# Nanobody substitutions at a helical surface of a DUF6878 protein

The surface covered by the nanobody in this study lay on a DUF6878 domain-containing protein from Roseobacteraceae. It consisted mainly of a helical stretch of acidic, aromatic and aliphatic residues, bordered by a short strand segment and by loops. The target sequence used may represent a single domain of the protein.

Target sequence: MELLAQLRALGISEVAVDYEGYGDSGSVEDVTVQPAEVNLPEPLVTEVGDFAWSLAYHHHPGFENNEGGYGTLSWDITADSITLDHADRYVECSHSYVEGL

Starting nanobody sequence: QVQLVESGGGLVQAGGSLRLACIASGRTSSIRATAWFRQAPGKEREFVAAIIRVGGFTYYGESVKGRFTISRDNAKNTVYLQMNRLKPEDTAVYFCAALTRFPIPPERPERYDFWGQGTQVTVSS

The two are predicted to dock like this:
């Protein structure tokens, strides 16, 4: 049974997944649904998380390397519309110079 | 517990095609990603392709991108590797691997929990 069909059968209208990658590794930080009172079975929590991470990785391959990145996948189940709000981290250097010490 | 059996290897002339199959048995519902790796004599193991169970996202090593296609038949618990326009450099033992933990990054062999025994692919010039 496809993931979308299973979510719809539970009466879910929205899913949000927070994810983070760092140090060549990653995790799903949070999975929430609307309506909030619906309990998402553990196998579906895993599938939704894997889907969100895989979509983020697909669009940002290697984002978990070095300083990493994070984001939120938002899925409107009713419309079957997905948005991905993603941030990559990077390092900037601030230079200074002092003389006459 | 997951068991993987590869098939479809053999000898083929350069420019030819082969289709490898990886048949999974046991606790197959626990598989979150399936991948192919290959190892030529005297070389390190190389990532070839991976497919993520949820969403069906696919990933390819640079040396095979555009020539190889990974796919999955859920009804048969089988993952396929279609190898086209084969080159002598593709000669290697091809290993199927399954991952039951968090499936990313898919190209790292140390992430994979279960491995097949390998199937030899030989491409002659």
């Amino acid at each position: 049974m496809e993931l979308l069909a299973q979510l719809r059968a539970l009466g879910i209208s929205e899913v949000a997944v927070d994810y983070e990658g760092y140090g060549d590794s990653g995790s799903v930080e949070d999975v929430t649904v609307q309506p909030a009172e619906v309990n998402l079975p553990e196998p579906l929590v895993t599938e939704v998380g894997d889907f969100a991470w895989s979509l983020a990785y697909h669009h940002h391959p290697g984002f978990e390397n070095n300083e990493g990145g994070y984001g939120t996948l938002s899925w409107d189940i009713t419309a079957d519309s997905i948005t991905l709000d993603h941030a990559d981290r990077y390092v900037e250097c601030s230079h200074s110079y002092v003389e006459g010490l | 517990q997951v068991q993987l059996v590869e098939s479809g290897g053999g000898l083929v002339q350069a420019g030819g095609s082969l289709r490898l199959a990886c048949i999974a048995s046991g606790r197959t519902s626990s598989i979150r990603a399936t991948a192919w790796f290959r190892q030529a004599p005297g070389k390190e193991r190389e990532f070839v392709a991976a497919i993520i169970r949820v969403g069906g996202f696919t990933y390819y090593g640079e040396s095979v991108k555009g020539r190889f296609t990974i796919s999955r038949d859920n009804a048969k618990n089988t993952v396929y590797l279609q190898m086209n326009r084969l080159k002598p450099e593709d000669t290697a033992v091809y290993f199927c691997a399954a991952l039951t933990r968090f499936p990313i990054p898919p190209e790292r062999p140390e992430r994979y929990d279960f491995w097949g025994q390998g199937t030899q692919v030989t491409v002659s010039s």

With each chain numbered sequentially, rather than by an antibody convention, the target's helical stretch ran from T46 to H58 and its strand segment from S25 to V28. Target L3 and the loop residues D24, P61, E64 and N65 completed the site.

All structures were computational predictions, and all outcomes were calculated from their interfaces rather than measured. Each trial applied one or more substitutions to the best design so far, called the reference. The first reference was the starting nanobody, which could not be placed reliably on the target.

## Trial 1: F57N+F102N

The F57N+F102N variant underperformed the reference in silico and was discarded. It exchanged two of the binder's aromatic rings, one in CDR2 and one in CDR3, for small polar amides. The loss of nonpolar surface may have mattered, but neither design had a dependable binding geometry against which to check that inference.

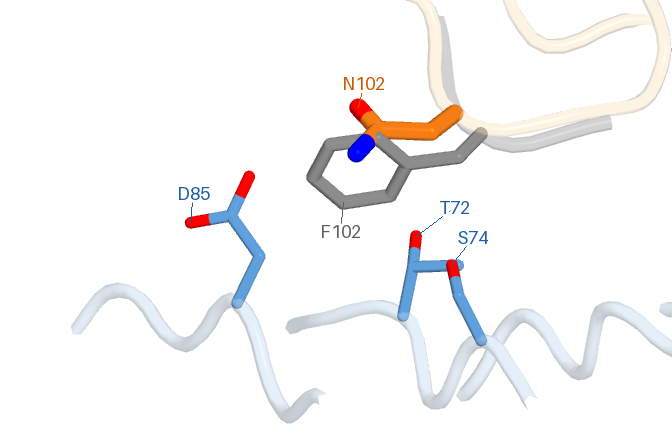
F102N is shown near target T72, S74 and D85, with the earlier binder laid onto the new pose, the old side chain in gray, the new one in orange and target residues in blue. Dashes in these pictures mark polar contacts in a single prediction; the text goes by what most predictions agree on, which may be fewer bonds.

## Trial 2: G55Y

With G55Y, the binder underperformed in silico, so the glycine stayed. Tyrosine adds bulk and restricts the backbone conformations open to glycine, either of which could have disturbed CDR2. The binder's placement was too uncertain to identify a clash or a lost contact.

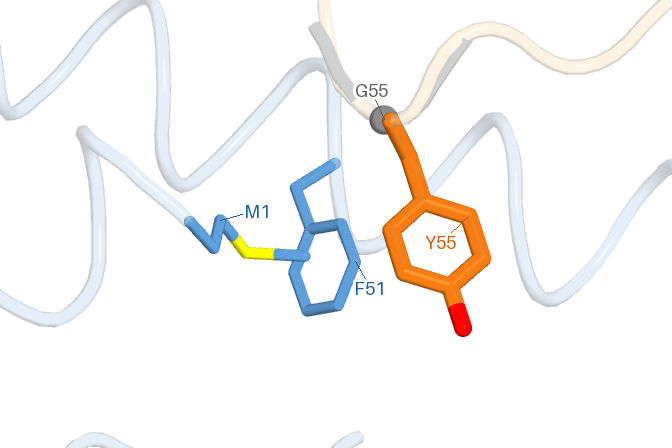
The binder substitution G55Y is shown with target M1 and F51.

## Trial 3: R108N

R108N performed about as well as the reference in silico and was not adopted. Neither structure supplied trustworthy contacts. Replacing this long, positively charged CDR3 side chain with a short neutral one appeared to matter little on its own.

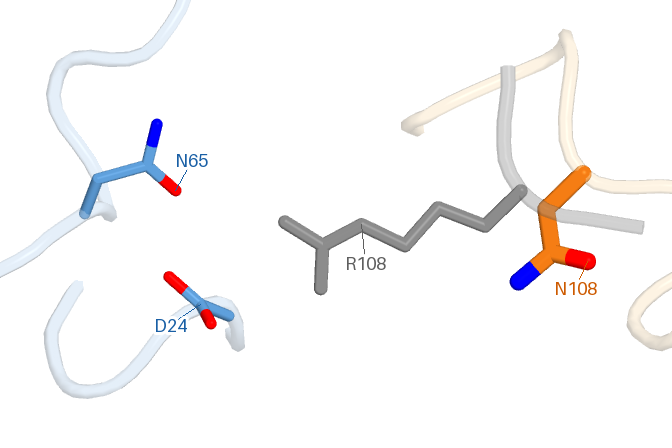
The binder substitution R108N is shown with target D24 and N65.

## Trial 4: V54K+F57L+F102L

The combination V54K+F57L+F102L underperformed in silico and was set aside. It put a charge in place of a small hydrophobic CDR2 residue and turned two binder phenylalanines into leucines, which are nonpolar but lack a flat ring. With the docking unresolved and the substitutions made together, the cost could not be assigned to any one.

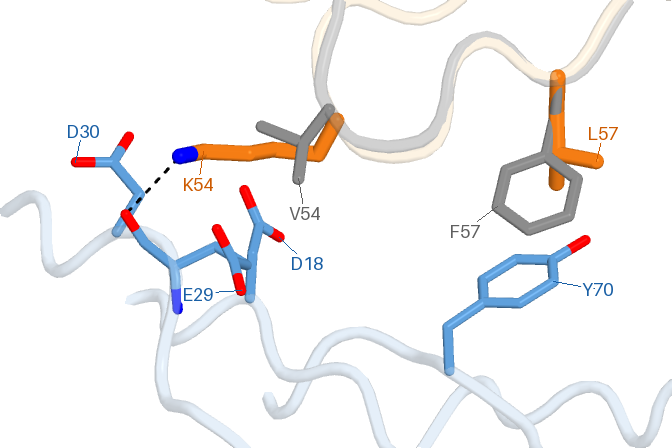
V54K and F57L are shown with target D18, E29, D30 and Y70, with the earlier binder superimposed on the new pose.

## Trial 5: R32E+R53H+R108H

The binder carrying R32E+R53H+R108H underperformed in silico, leaving the reference unchanged. An arginine was removed from each CDR, with a charge reversal in CDR1. A less positive binder might have suited this acidic target poorly, although no reliable complex was available to support that explanation.

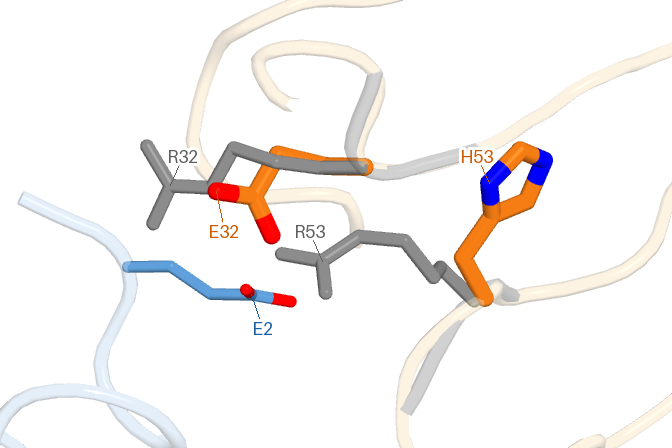
R32E and R53H appear with target E2, with the earlier binder laid onto the new pose.

## Trial 6: V54L

V54L underperformed the reference in silico and was dropped. Leucine preserved the hydrophobic character of this CDR2 position while lengthening the side chain and moving its branch point. Size or shape may therefore have mattered, though the binder's position remained uncertain with either residue.

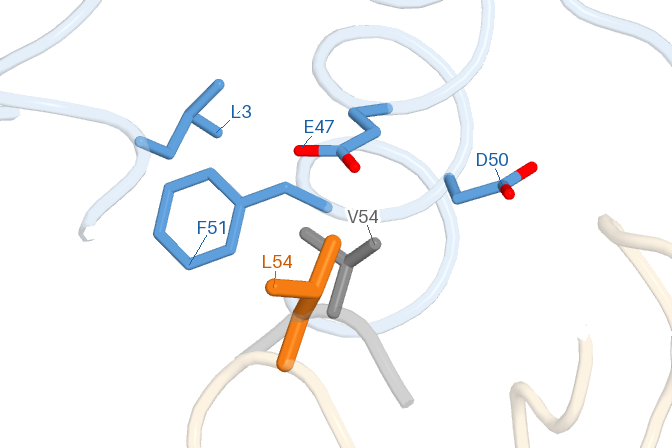
The binder substitution V54L is shown with target L3, E47, D50 and F51.

## Trial 7: R53K+R108Y+R111Y

Together, R53K+R108Y+R111Y outperformed the starting design in silico, and the variant became the reference. The binder now had a credible position on the target, yet the new side chains contributed little direct contact. Binder K53 grazed target E47, binder Y111 grazed target D24, and binder Y108 had no consistent partner.

Unchanged residues made the substantial contacts. Binder F57 lay against the target helix, binder F102 reached the strand and W53 of the target, and binder R32 formed a salt bridge with target D50. The substitutions may have favored this arrangement indirectly, but their individual contributions were not separated.

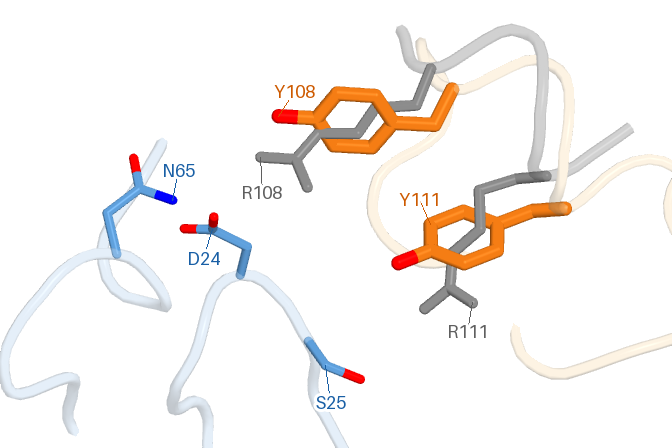
R111Y and R108Y on the binder are shown with target D24, S25 and N65.

## Trial 8: E107W

E107W underperformed the new reference in silico by a wide margin and was rejected. The binder's glutamate had only brushed target Y57, but with tryptophan the complex was no longer predicted with confidence. So light a contact did not readily explain the loss. A bulky ring may have been hard to accommodate at this point in CDR3.

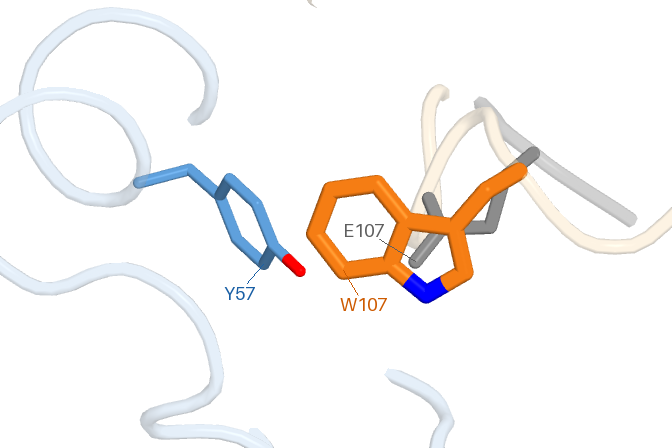
The binder substitution E107W is shown beside target Y57.

## Trial 9: F57L+Y59K

The pair F57L+Y59K strongly underperformed in silico and was not kept. In the reference, binder F57 nestled among target F51, S54, L55 and H58, while binder Y59 rested on target Y57. The variant had no dependable placement. Removing both rings plausibly deprived CDR2 of a broad surface for covering the helix, although the share due to each was unknown.

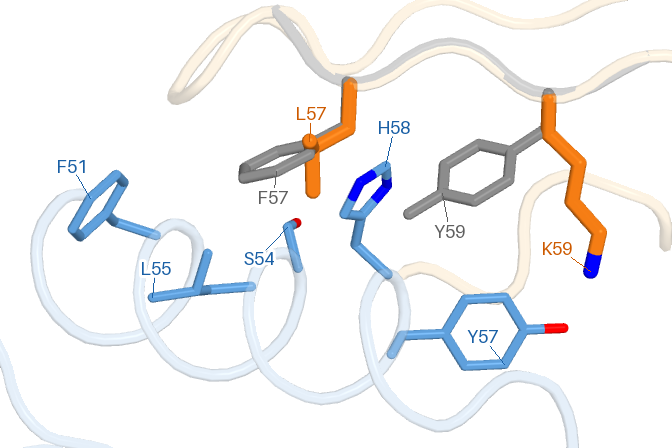
F57L and Y59K are shown with target F51, S54, L55, Y57 and H58, with the variant laid onto the earlier design's pose.

## Trial 10: R32K+F57R+F102L

R32K+F57R+F102L underperformed heavily in silico, and the reference stood. The substitutions altered the binder's salt-bridge partner for target D50, its ring on the helix, and the ring that had covered target G26, S27, V28 and W53. No well-defined complex remained.

Lysine keeps a positive charge but lacks arginine's hydrogen-bonding geometry, arginine is costly to bury against nonpolar residues, and leucine covers less surface than phenylalanine. Any of these differences could have contributed.

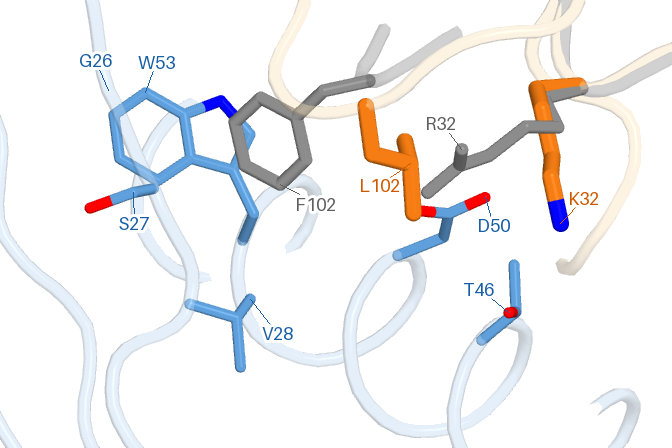
F102L and R32K are shown with target G26, S27, V28, T46, D50 and W53, with the variant superimposed on the earlier design's pose.

## Trial 11: Y111A

Y111A roughly matched the reference in silico, and the tyrosine was retained. Alanine gave up the marginal contact with target D24, while binder E107 settled against target Y57. The ring at binder position 111 thus seemed dispensable in this background. If R111Y had helped earlier, removal of the arginine may have been the reason.

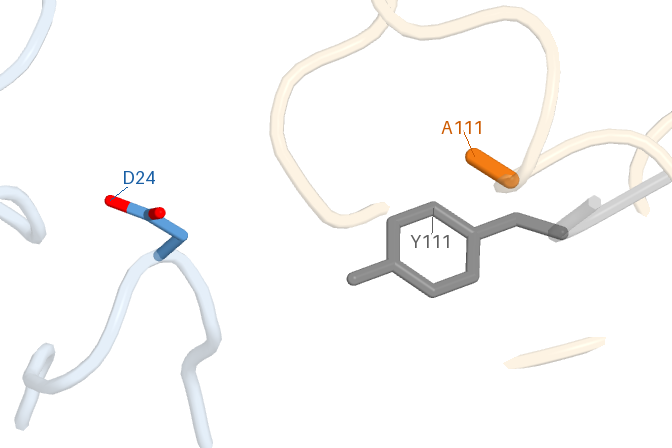
The binder substitution Y111A is shown with target D24.

## Trial 12: T100V

T100V outperformed the reference in silico by a wide margin and was carried forward. Neither threonine nor valine at this CDR3 position made a persistent contact with the target, but contacts shifted elsewhere. Binder R32 gained close packing with target D50, binder Y59 reached target H58, and binder P103 exchanged target D50 for target S25.

Valine has nearly the shape of threonine, with a methyl group replacing the hydroxyl. The more hydrophobic side chain may have improved packing within the binder and so changed how CDR3 was presented.

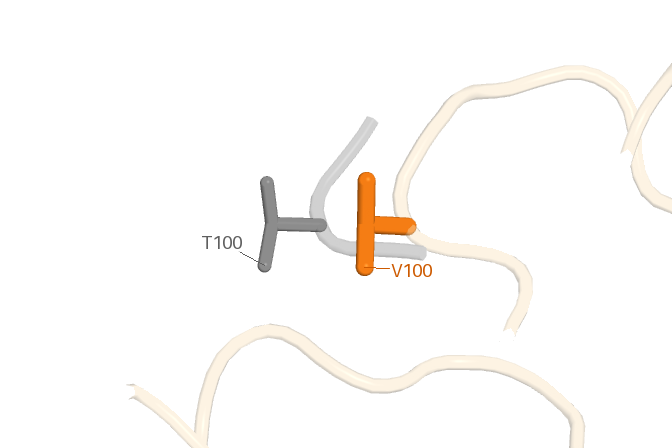
The binder substitution T100V is shown with no target residue close enough to be drawn.

## Trial 13: R101S

The R101S variant underperformed in silico, so the arginine was kept. Neither side chain engaged the target consistently, and the effect again appeared indirect. Binder P103 left target S25 and W53 and returned to target D50, against which binder R32 no longer packed. Binder P105 gained a contact with target E64. This partial reversal of the shifts seen with T100V suggested that binder R101 helped to hold the loop's shape.

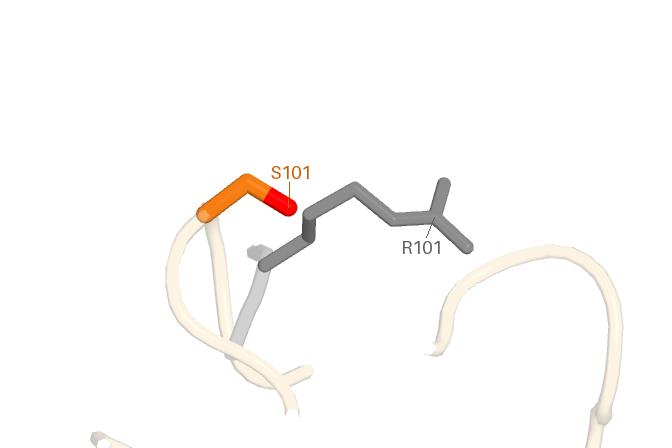
The binder substitution R101S is shown without target residues, none being near enough to draw.

## Trial 14: S29D+Y59R

With S29D+Y59R, the binder outperformed the reference in silico, and both substitutions were adopted. Binder position 29, in CDR1, had no stable target contact before or after. At binder position 59, tyrosine had lain against target Y57 and H58, whereas arginine lay against target Y57 and P61.

Arginine's long chain and flat guanidinium group suit packing beside an aromatic ring, and may have extended the interface toward the target loop. It was not tested alone, however, so an indirect contribution from S29D remained possible.

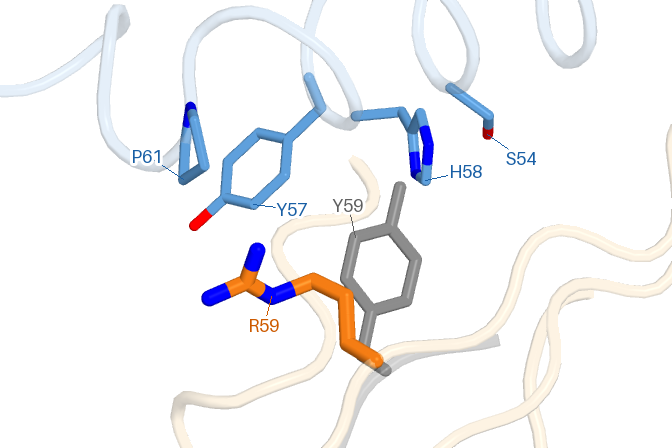
The binder substitution Y59R is shown with target S54, Y57, H58 and P61.

## Trial 15: P105I

P105I underperformed severely in silico and was discarded. The binder's proline had sat against target Y57, and the isoleucine variant could not be docked with confidence. Proline both packs well on aromatic rings and constrains the backbone, so hydrophobicity alone was probably an inadequate replacement in this part of CDR3.

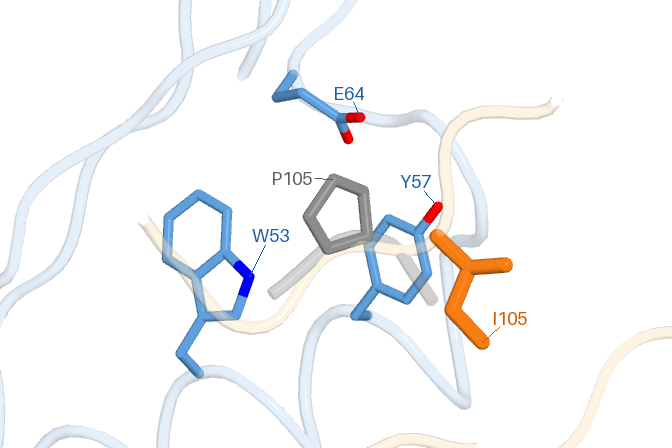
The binder substitution P105I is shown with target W53, Y57 and E64.

## Trial 16: E107Y

In silico, E107Y greatly underperformed the reference, which was retained. Binder E107 by then both lay against target Y57 and formed a hydrogen bond with it, whereas the tyrosine variant had no reliable placement. Together with E107W, this suggested that a large aromatic residue fitted poorly where a flexible carboxylate could accept a hydrogen bond.

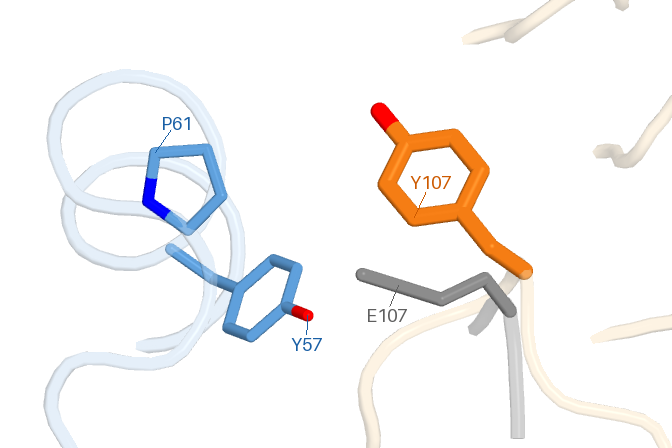
The binder substitution E107Y is shown with target Y57 and P61.

## The resulting design: S29D+R53K+Y59R+T100V+R108Y+R111Y

The best design overall was that of trial 14, which also carried the substitutions from trials 7 and 12. It far outperformed the starting nanobody in silico, although its interface was predicted with only moderate confidence.

Final nanobody sequence: QVQLVESGGGLVQAGGSLRLACIASGRTDSIRATAWFRQAPGKEREFVAAIIKVGGFTRYGESVKGRFTISRDNAKNTVYLQMNRLKPEDTAVYFCAALVRFPIPPEYPEYYDFWGQGTQVTVSS

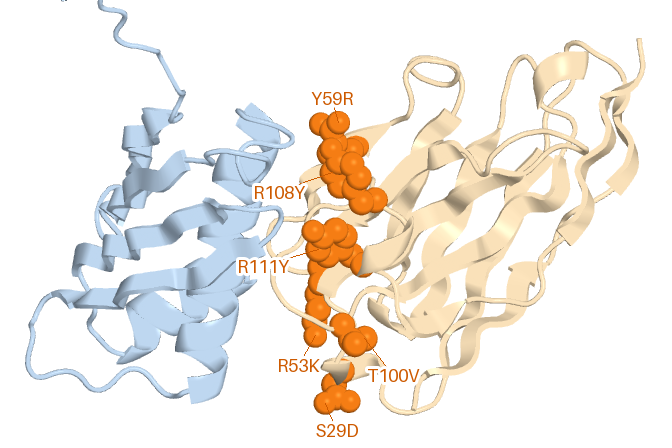
The whole final complex is shown with the target in pale blue, the binder in pale orange and the side chains that differ from the start as orange spheres.

## What the predictions favored at this surface

The predictions favored a binder that covered the helix and strand with nonpolar side chains. In CDR2, the compact V54 met target E47, D50 and F51, and the aromatic F57 met target F51, S54, L55 and H58. In CDR3, F102 and P103 spanned the target's strand and W53, while binder I104 lay against target D50 and made a backbone hydrogen bond to target W53. Every variant lacking either phenylalanine underperformed in silico, although neither was replaced alone.

Target Y57 formed a second focus, surrounded by binder R59, P105, P106 and E107. The preferred design offered it a long, flat-ended side chain, rigid prolines and a hydrogen-bonding carboxylate. Binder R32 supplied a positive partner for target D50. Binder Y108 and Y111 added hydrogen bonds to target N65 and the backbone of target D24, respectively, but neither was shown to be essential. Behind the contact surface, valine was preferred to threonine at binder position 100, and arginine to serine at position 101, probably because they supported CDR3.

The predictions argued most clearly against large aromatic residues at binder position 107 and against exchanging binder P105 for isoleucine. With less structural support, they also discouraged enlarging binder V54 or G55. They favored keeping the binder's two interface phenylalanines, its salt bridge to target D50 and the shape of its proline-rich CDR3.